Reshaping a nanobody against a bacterial nuclease domain

The target, taken from a bacterial PD-(D/E)XK nuclease domain-containing protein: MDVKAEELTNLGRSDLVIDFDERIYLFEIKVDKSAIDAINQIKEKKYYEKYKGKEIYIIGINIDSEKRNIDDYIIEKI

The starting nanobody: DVQLQASGGGSVQAGGSLRLSCVASQNLSGMAAVGWYRQVPGSQRERVALIIVLLIDYAGSVEGRFTISRDNAKNSIYLQMNNLKPEDSAVYYCRATTTRDYWGQGTQVTVSS

Co-folded model of the target and the binder:
């Protein structure tokens, strides 16, 4: 299933937390900004605190709105 | 340390197909992101296809022709390339990411007109 830039933006604003293979993957998606901006927001807001006790990865994604694909991503373990 | 071994490249005529494989030395199930990139001499390496957990993204130039997949049971990442064009000629590199990036050694794809 291919996910378009617009779909990622909508998904990331509301429900993009994935529990997969005993890990929590928490996404933040930016458009025409940067993956580091996304990571910094996750850390400032501490969206992951309610999953304390699990193995947590945070994923920042930036989308290029003109190319409509992923420009960059950063993955960090909490 | 993870090592990635890319294979499946070769020479093919335009319109043909190839399937690239990338085998990891360790369990891929811990890799949140996997992908394929390509590079021609003198140019920057470009993103071709990515899987980030459940999200899949393709470069516009290959959308509809290439399909990325992963098989964690076989520690393998694949790129099915259909309807190949001369501009697809490049060295293809697989990538897998946990908190570190790991890269394969590359496999050459040559498409003749």
């Amino acid at each position: 299933m291919d996910v378009k830039a617009e779909e990622l933006t909508n998904l990331g604003r509301s429900d993009l937390v994935i529990d997969f293979d005993e890990r929590i993957y928490l996404f933040e998606i930016k458009v025409d900004k940067s993956a580091i901006d996304a990571i910094n927001q996750i850390k400032e807001k501490k969206y992951y605190e309610k999953y304390k006790g699990k193995e947590i990865y945070i994923i920042g994604i930036n989308i290029d709105s003109e190319k409509r694909n992923i420009d960059d991503y950063i993955i960090e373990k909490i | 340390d993870v090592q990635l071994q890319a294979s499946g490249g070769g020479s093919v005529q335009a319109g043909g197909s190839l399937r690239l494989s990338c085998v990891a030395s360790q369990n891929l199930s811990g890799m949140a992101a996997v992908g394929w990139y390509r590079q021609v001499p003198g140019s920057q390496r470009e993103r071709v296809a990515l899987i980030i957990v459940l999200l899949i993204d393709y470069a516009g130039s290959v959308e509809g022709r290439f399909t990325i997949s992963r098989d964690n049971a076989k520690n393998s990442i694949y790129l099915q390339m259909n309807n190949l064009k001369p501009e697809d000629s490049a060295v293809y590199y697989c990538r897998a990411t946990t908190t570190r990036d790991y890269w394969g050694q590359g496999t050459q794809v040559t498409v003749s007109s």

The site is a largely hydrophobic surface that includes target strand residues I18, Y25, F27, I59 and Y73, along with V3 near the N-terminus. The nanobody meets it mainly through CDR2. Numbering runs sequentially along each chain, not by an antibody scheme. Every structure and outcome here is computed, with nothing measured in a lab. Each variant is built from and compared with the working design, the best so far.

Q: Binder G30 grazes target R23, and A32 rests on target Y25. What does G30->T/A32->R in CDR1 do to binding?

A: Predicted binding is about unchanged, so the starting design stays. T30 finds no steady partner, while R32 forms a salt bridge with target D15 and a hydrogen bond to the target's N10 backbone. These come in a different pose, so they do not simply add to the old interface.

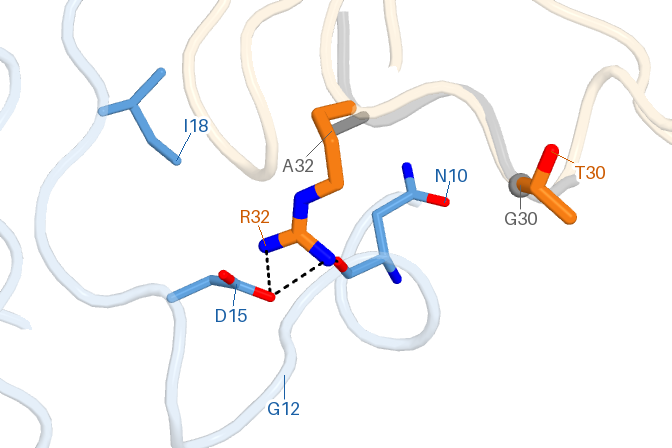
A32->R/G30->T near target N10, D15 and I18, with the old binder overlaid on the new pose, old side chains gray, new ones orange and target residues blue. In every panel, a dashed line is a polar contact in that particular model; the discussion ignores those that don't recur across predictions.

Q: Binder L50 lies against target Y73, and G30 is beside target R23. Is G30->R/L50->I an improvement?

A: No, modelled binding is similar, and neither replacement is kept. I50 still meets Y73, R30 makes no lasting contact, and binder L54 picks up target F20. Either leucine or isoleucine seems able to cover the tyrosine.

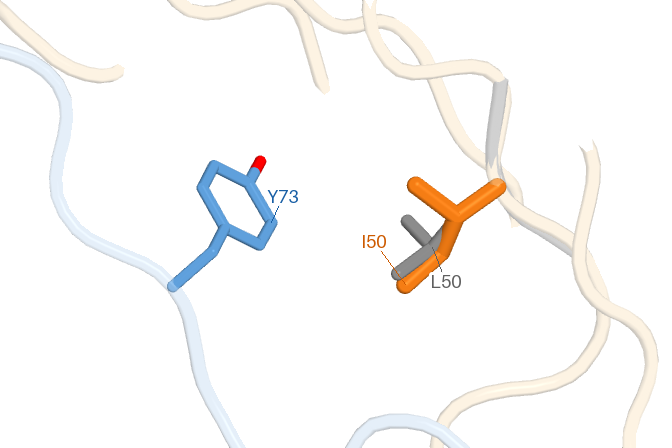
L50->I beside target Y73.

Q: Binder A33 touches target Y73, and L55 sits among target V3, L8 and F27. Would you expect A33->T/L55->M to help?

A: No, it is predicted to hinder engagement and is dropped. No reliable pose emerges, so contacts cannot explain the loss or assign it to either replacement.

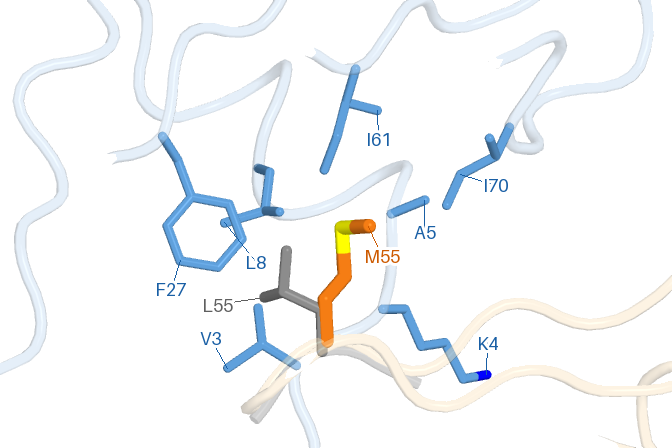
L55->M with target residues including V3, L8 and F27.

Q: Binder I56 pairs its backbone with that of target V3. Is I56->L a good idea or a bad one?

A: Neither, really. Computed binding holds steady, and I56 stays. Leucine keeps the hydrogen bond and also touches target D2. A backbone bond probably depends little on the side chain.

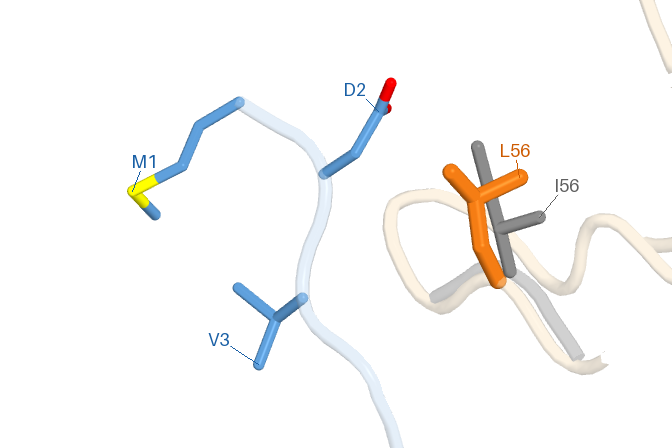
I56->L beside target M1, D2 and V3.

Q: Binder A32 touches target Y25, and L55 meets V3, L8 and F27. In CDR3, R95 lies on and hydrogen-bonds to target Y73, while T98 grazes I75. Does A32->P/L55->I/R95->K/T98->N retain less affinity?

A: No, it is predicted to hold more, and becomes the working design. P32 spans target Y25, Y57 and I75, and I55 trades target V3 for A5. Binder I52 gains target I61, and I56 adds a backbone bond to A5. Meanwhile K95 and N98 only skim the target, and binder T97 loses its packing. A snugger CDR1 and CDR2 may outweigh the CDR3 losses, though no single replacement can take the credit.

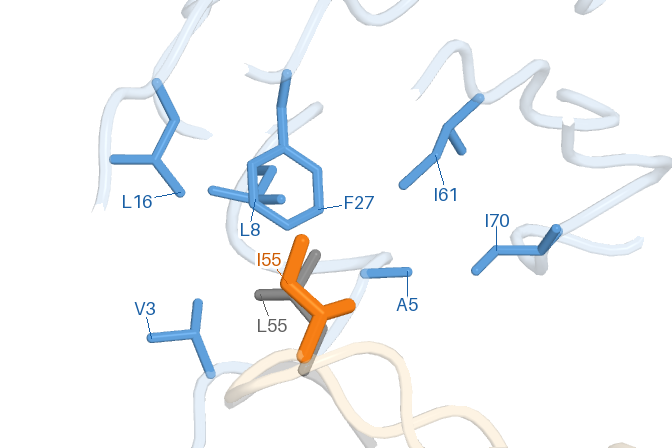
L55->I among target residues including A5, L8 and F27.

Q: Binder L54 bonds backbone to backbone with target V3 and leans on I18. Would L54->I make binding worse or better?

A: Far worse in the prediction, so L54 stays. The nanobody adopts another pose, with I54 on target Y73. Isoleucine branches closer to the backbone, which may disturb the V3 pairing in this sequence context.

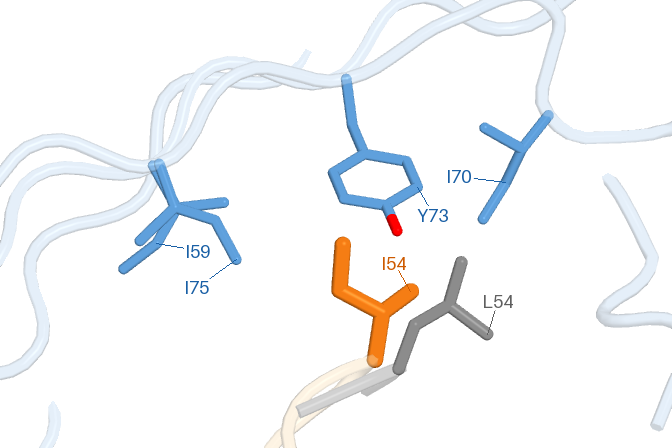
L54->I near target I59, I70, Y73 and I75, with the old binder overlaid on the new pose.

Q: Binder I52 nestles among target F27, I59, I61 and Y73. What does I52->Y do to binding?

A: It greatly impairs predicted binding and is discarded. There is no dependable pose to inspect, but a large ring with a polar tip plausibly fits this hydrophobic hollow poorly.

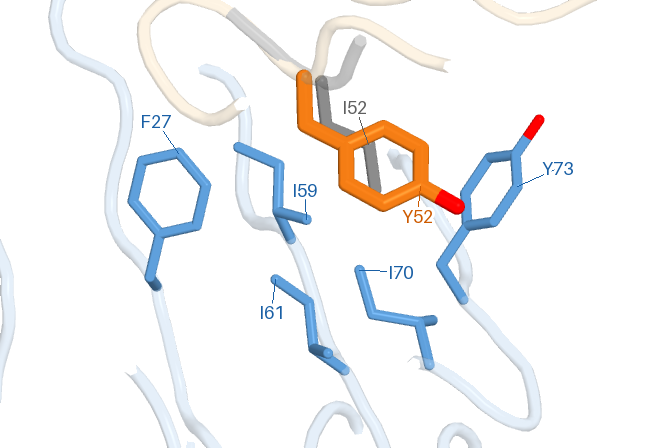
I52->Y with target F27, I59, I61, I70 and Y73.

Q: Binder P32 covers target Y25, Y57 and I75, L50 meets I70 and Y73, and L54 and I56 pair with the target's N-terminal backbone. Is P32->L/L50->T/L54->F/I56->M an improvement?

A: No, it is a predicted regression and is set aside. In a changed pose, L32 meets target L11, L16 and I18, T50 meets F20, and F54 meets I61, I70 and Y73. M56 has no stable contact. Losing the backbone pairing may matter, but the four effects cannot be separated.

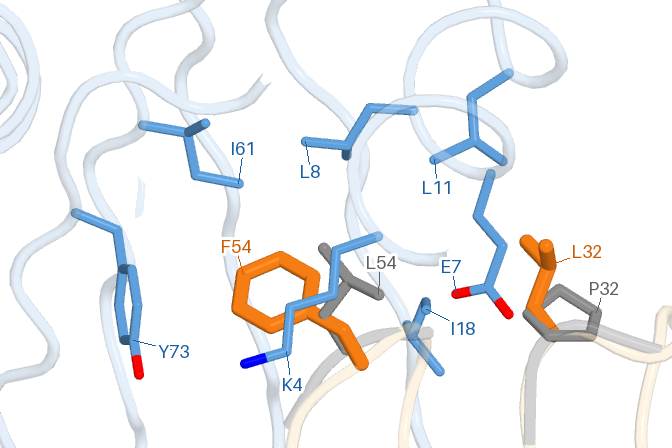
L54->F/P32->L near target L11, I18, I61 and Y73, with the old binder overlaid on the new pose.

Q: Binder T97 in CDR3 hydrogen-bonds to target Y73. Would you expect T97->N to help?

A: Yes, it is predicted to help, and N97 joins the working design. Asparagine keeps the bond and also lies against the tyrosine. Its flat amide probably suits both jobs at once.

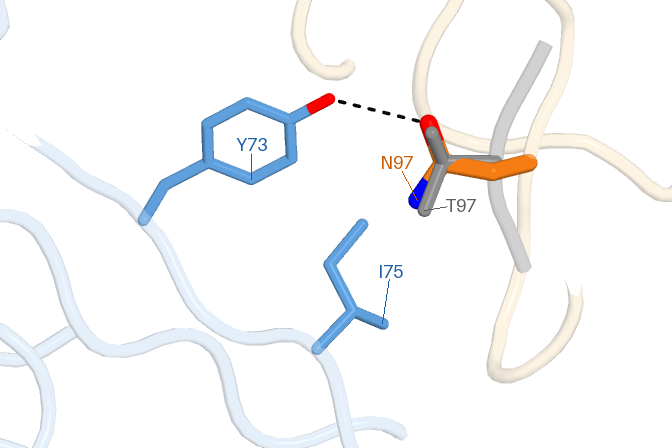
T97->N beside target Y73 and I75.

Q: With N97 in place, binder L54 still holds target V3 and I18. Is L54->I a good idea or a bad one here?

A: A bad one, as computed binding drops sharply, and leucine stays. The pose changes again, putting I54 against target M1, V3, I61 and Y73 without the backbone bond. Touching more residues apparently does not make up for losing the original arrangement.

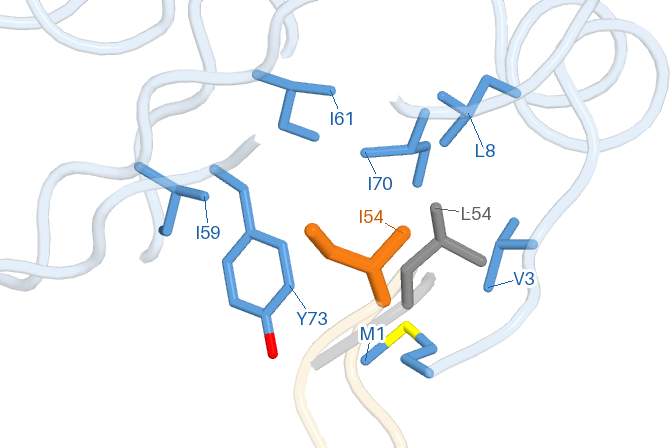
L54->I near target M1, V3, I61 and Y73, with the old binder overlaid on the new pose.

Q: Binder V53 sits on target I18, Y25 and F27. Binder D57 touches target A5, N69 and I70, bonding to the I70 backbone. Does V53->F/D57->N retain less affinity?

A: Yes, predicted affinity is lower, and the pair is dropped. F53 keeps the same partners, while N57 keeps the bond but loses A5. Binder I55 also loses A5, I56 loses target D2, and S29 loses its backbone bond to target R23. The bulkier ring may nudge the loops aside, though the lost charge could also matter.

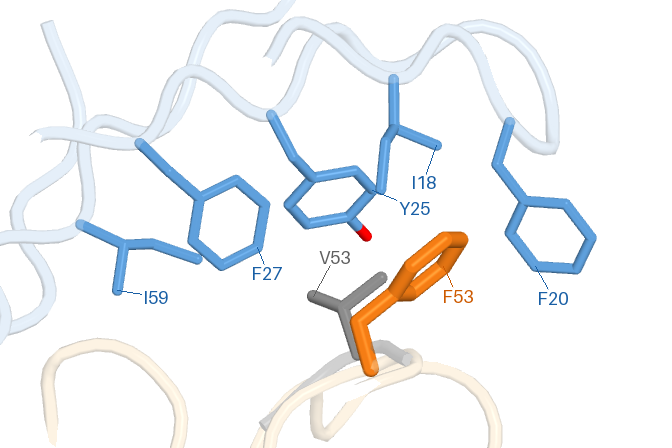
V53->F among target I18, F20, Y25, F27 and I59.

Q: Binder I56 touches target D2 and pairs with the backbones of V3 and A5. Would I56->T make binding worse or better?

A: Neither, by the prediction, so the working design stands. Threonine preserves all these contacts, again suggesting that the backbone does the work here.

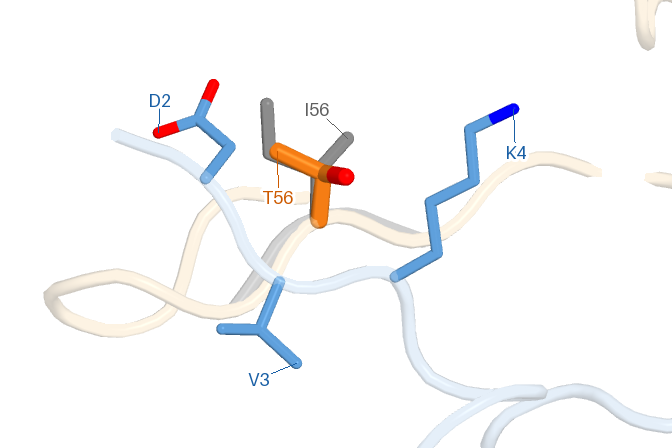
I56->T beside target D2, V3 and K4.

Q: Binder G30 only brushes target R23 and Y57. What does G30->D do to binding?

A: It enhances predicted binding and is carried forward. D30 forms a salt bridge with R23 and a backbone hydrogen bond to Y57, while binder T99 bonds to the backbone of target K77. Complementary charge is the likely reason, consistent with the lack of steady contact from threonine or arginine here.

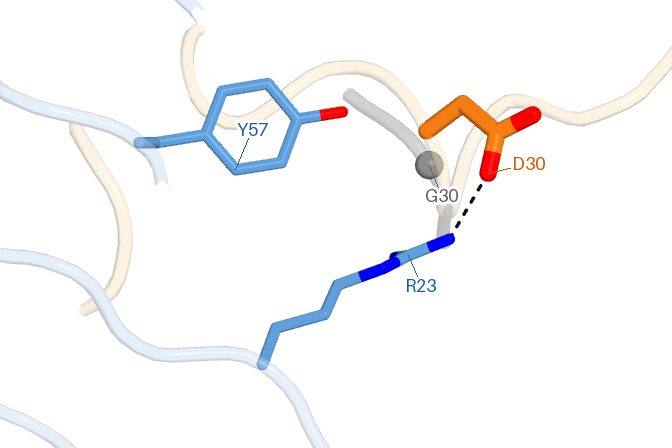
G30->D beside target R23 and Y57.

Q: Binder I52 contacts target F27, I59, I61 and Y73, while I56 runs along D2, V3 and A5. Is I52->L/I56->T an improvement?

A: Yes, a predicted improvement, and both are kept. L52 adds target I75, and T56 keeps its backbone bonds but leaves D2. The hydrogen bonds just gained by binder D30 and T99 disappear, and T99 settles on target E76. Since I56->T alone is neutral in an earlier design, leucine's fit is the likelier cause.

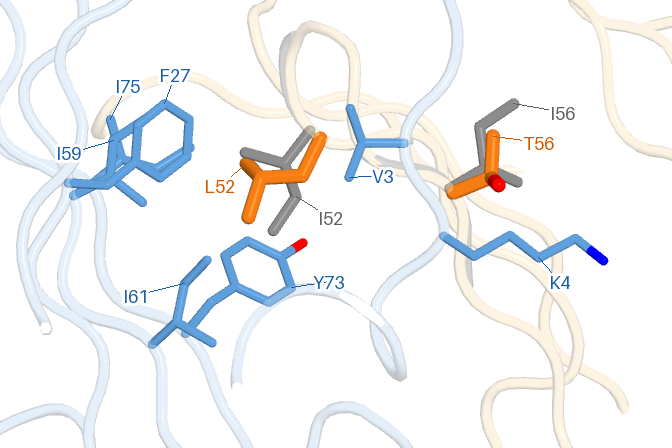
I52->L/I56->T with target residues including V3, F27, Y73 and I75.

Q: Binder D30 pairs with target R23, P32 covers Y25, Y57 and I75, N97 holds Y73, and N98 grazes Y57 and I75. Would you expect D30->N/P32->A/N97->A/N98->F to help?

A: No, it is expected to hinder engagement severely and is discarded. N30 trades the salt bridge for a hydrogen bond and packing, A32 keeps only I75, A97 lets go of Y73, and binder T99 leaves target E76. F98 does rest on Y57, but the combined losses probably outweigh that.

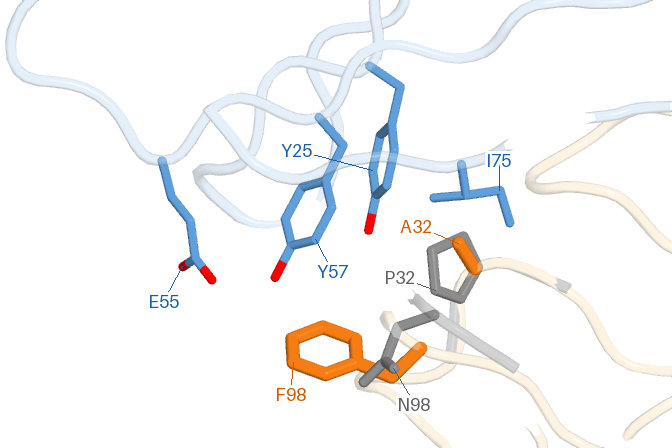
P32->A/N98->F near target Y25, E55, Y57 and I75.

Q: Binder L52 fills the hollow by target F27, L54 holds V3, I18 and F20, T56 pairs with V3 and A5, and D101 has no steady partner. Is L52->I/L54->I/T56->I/D101->S a good idea or a bad one?

A: Neither, as modelled binding holds about steady, and the working design stays. I52 loses target I75, I56 regains D2, S101 stays free, and binder E63 forms a salt bridge with target K4. This time I54 keeps the V3 backbone bond and touches V3 and I18. Only D30 and S101 distinguish this from the previous L54->I variant, so tolerance depends on context, perhaps because D30 steadies the pose.

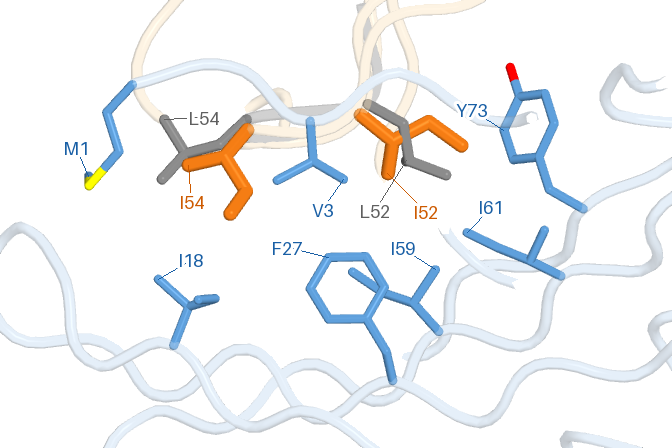
L52->I/L54->I with target residues including V3, I18, F27 and Y73.

The best design carries G30->D/A32->P/I52->L/L55->I/I56->T/R95->K/T97->N/T98->N. It has a confidently modelled interface and is predicted to bind far better than the start.

Its sequence: DVQLQASGGGSVQAGGSLRLSCVASQNLSDMPAVGWYRQVPGSQRERVALILVLITDYAGSVEGRFTISRDNAKNSIYLQMNNLKPEDSAVYYCKANNTRDYWGQGTQVTVSS

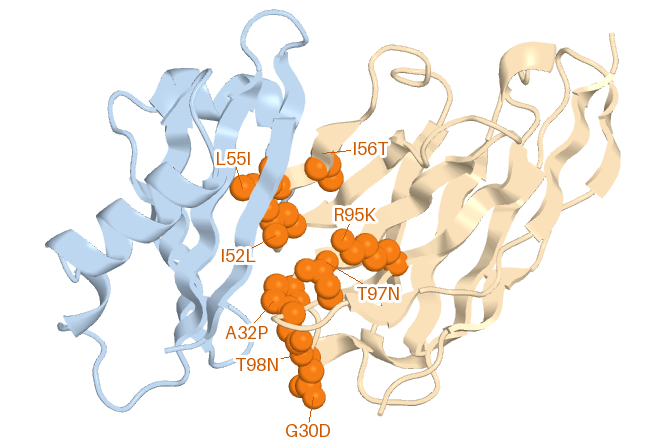
The final complex, with the target pale blue, the binder pale orange and side chains that differ from the start as orange spheres.

The predictions favor an aliphatic CDR2: L52 in the hollow formed by target F27, I59, I61, Y73 and I75, with V53 and I55 also on F27. Binder positions 54 and 56 pair with the target's N-terminal backbone. Leucine is the safer choice at 54, while 56 accepts isoleucine, leucine or threonine. Around this core, they favor an acidic residue at 30 facing target R23, proline at 32 against Y25 and Y57, aspartate at 57 by I70, and asparagine at 97 on Y73, although 32, 53, 55 and 57 are only ever changed alongside other positions. They disfavor tyrosine at 52, combinations that put aromatic rings at 53 or 54, and stripping several of the surrounding contacts at once.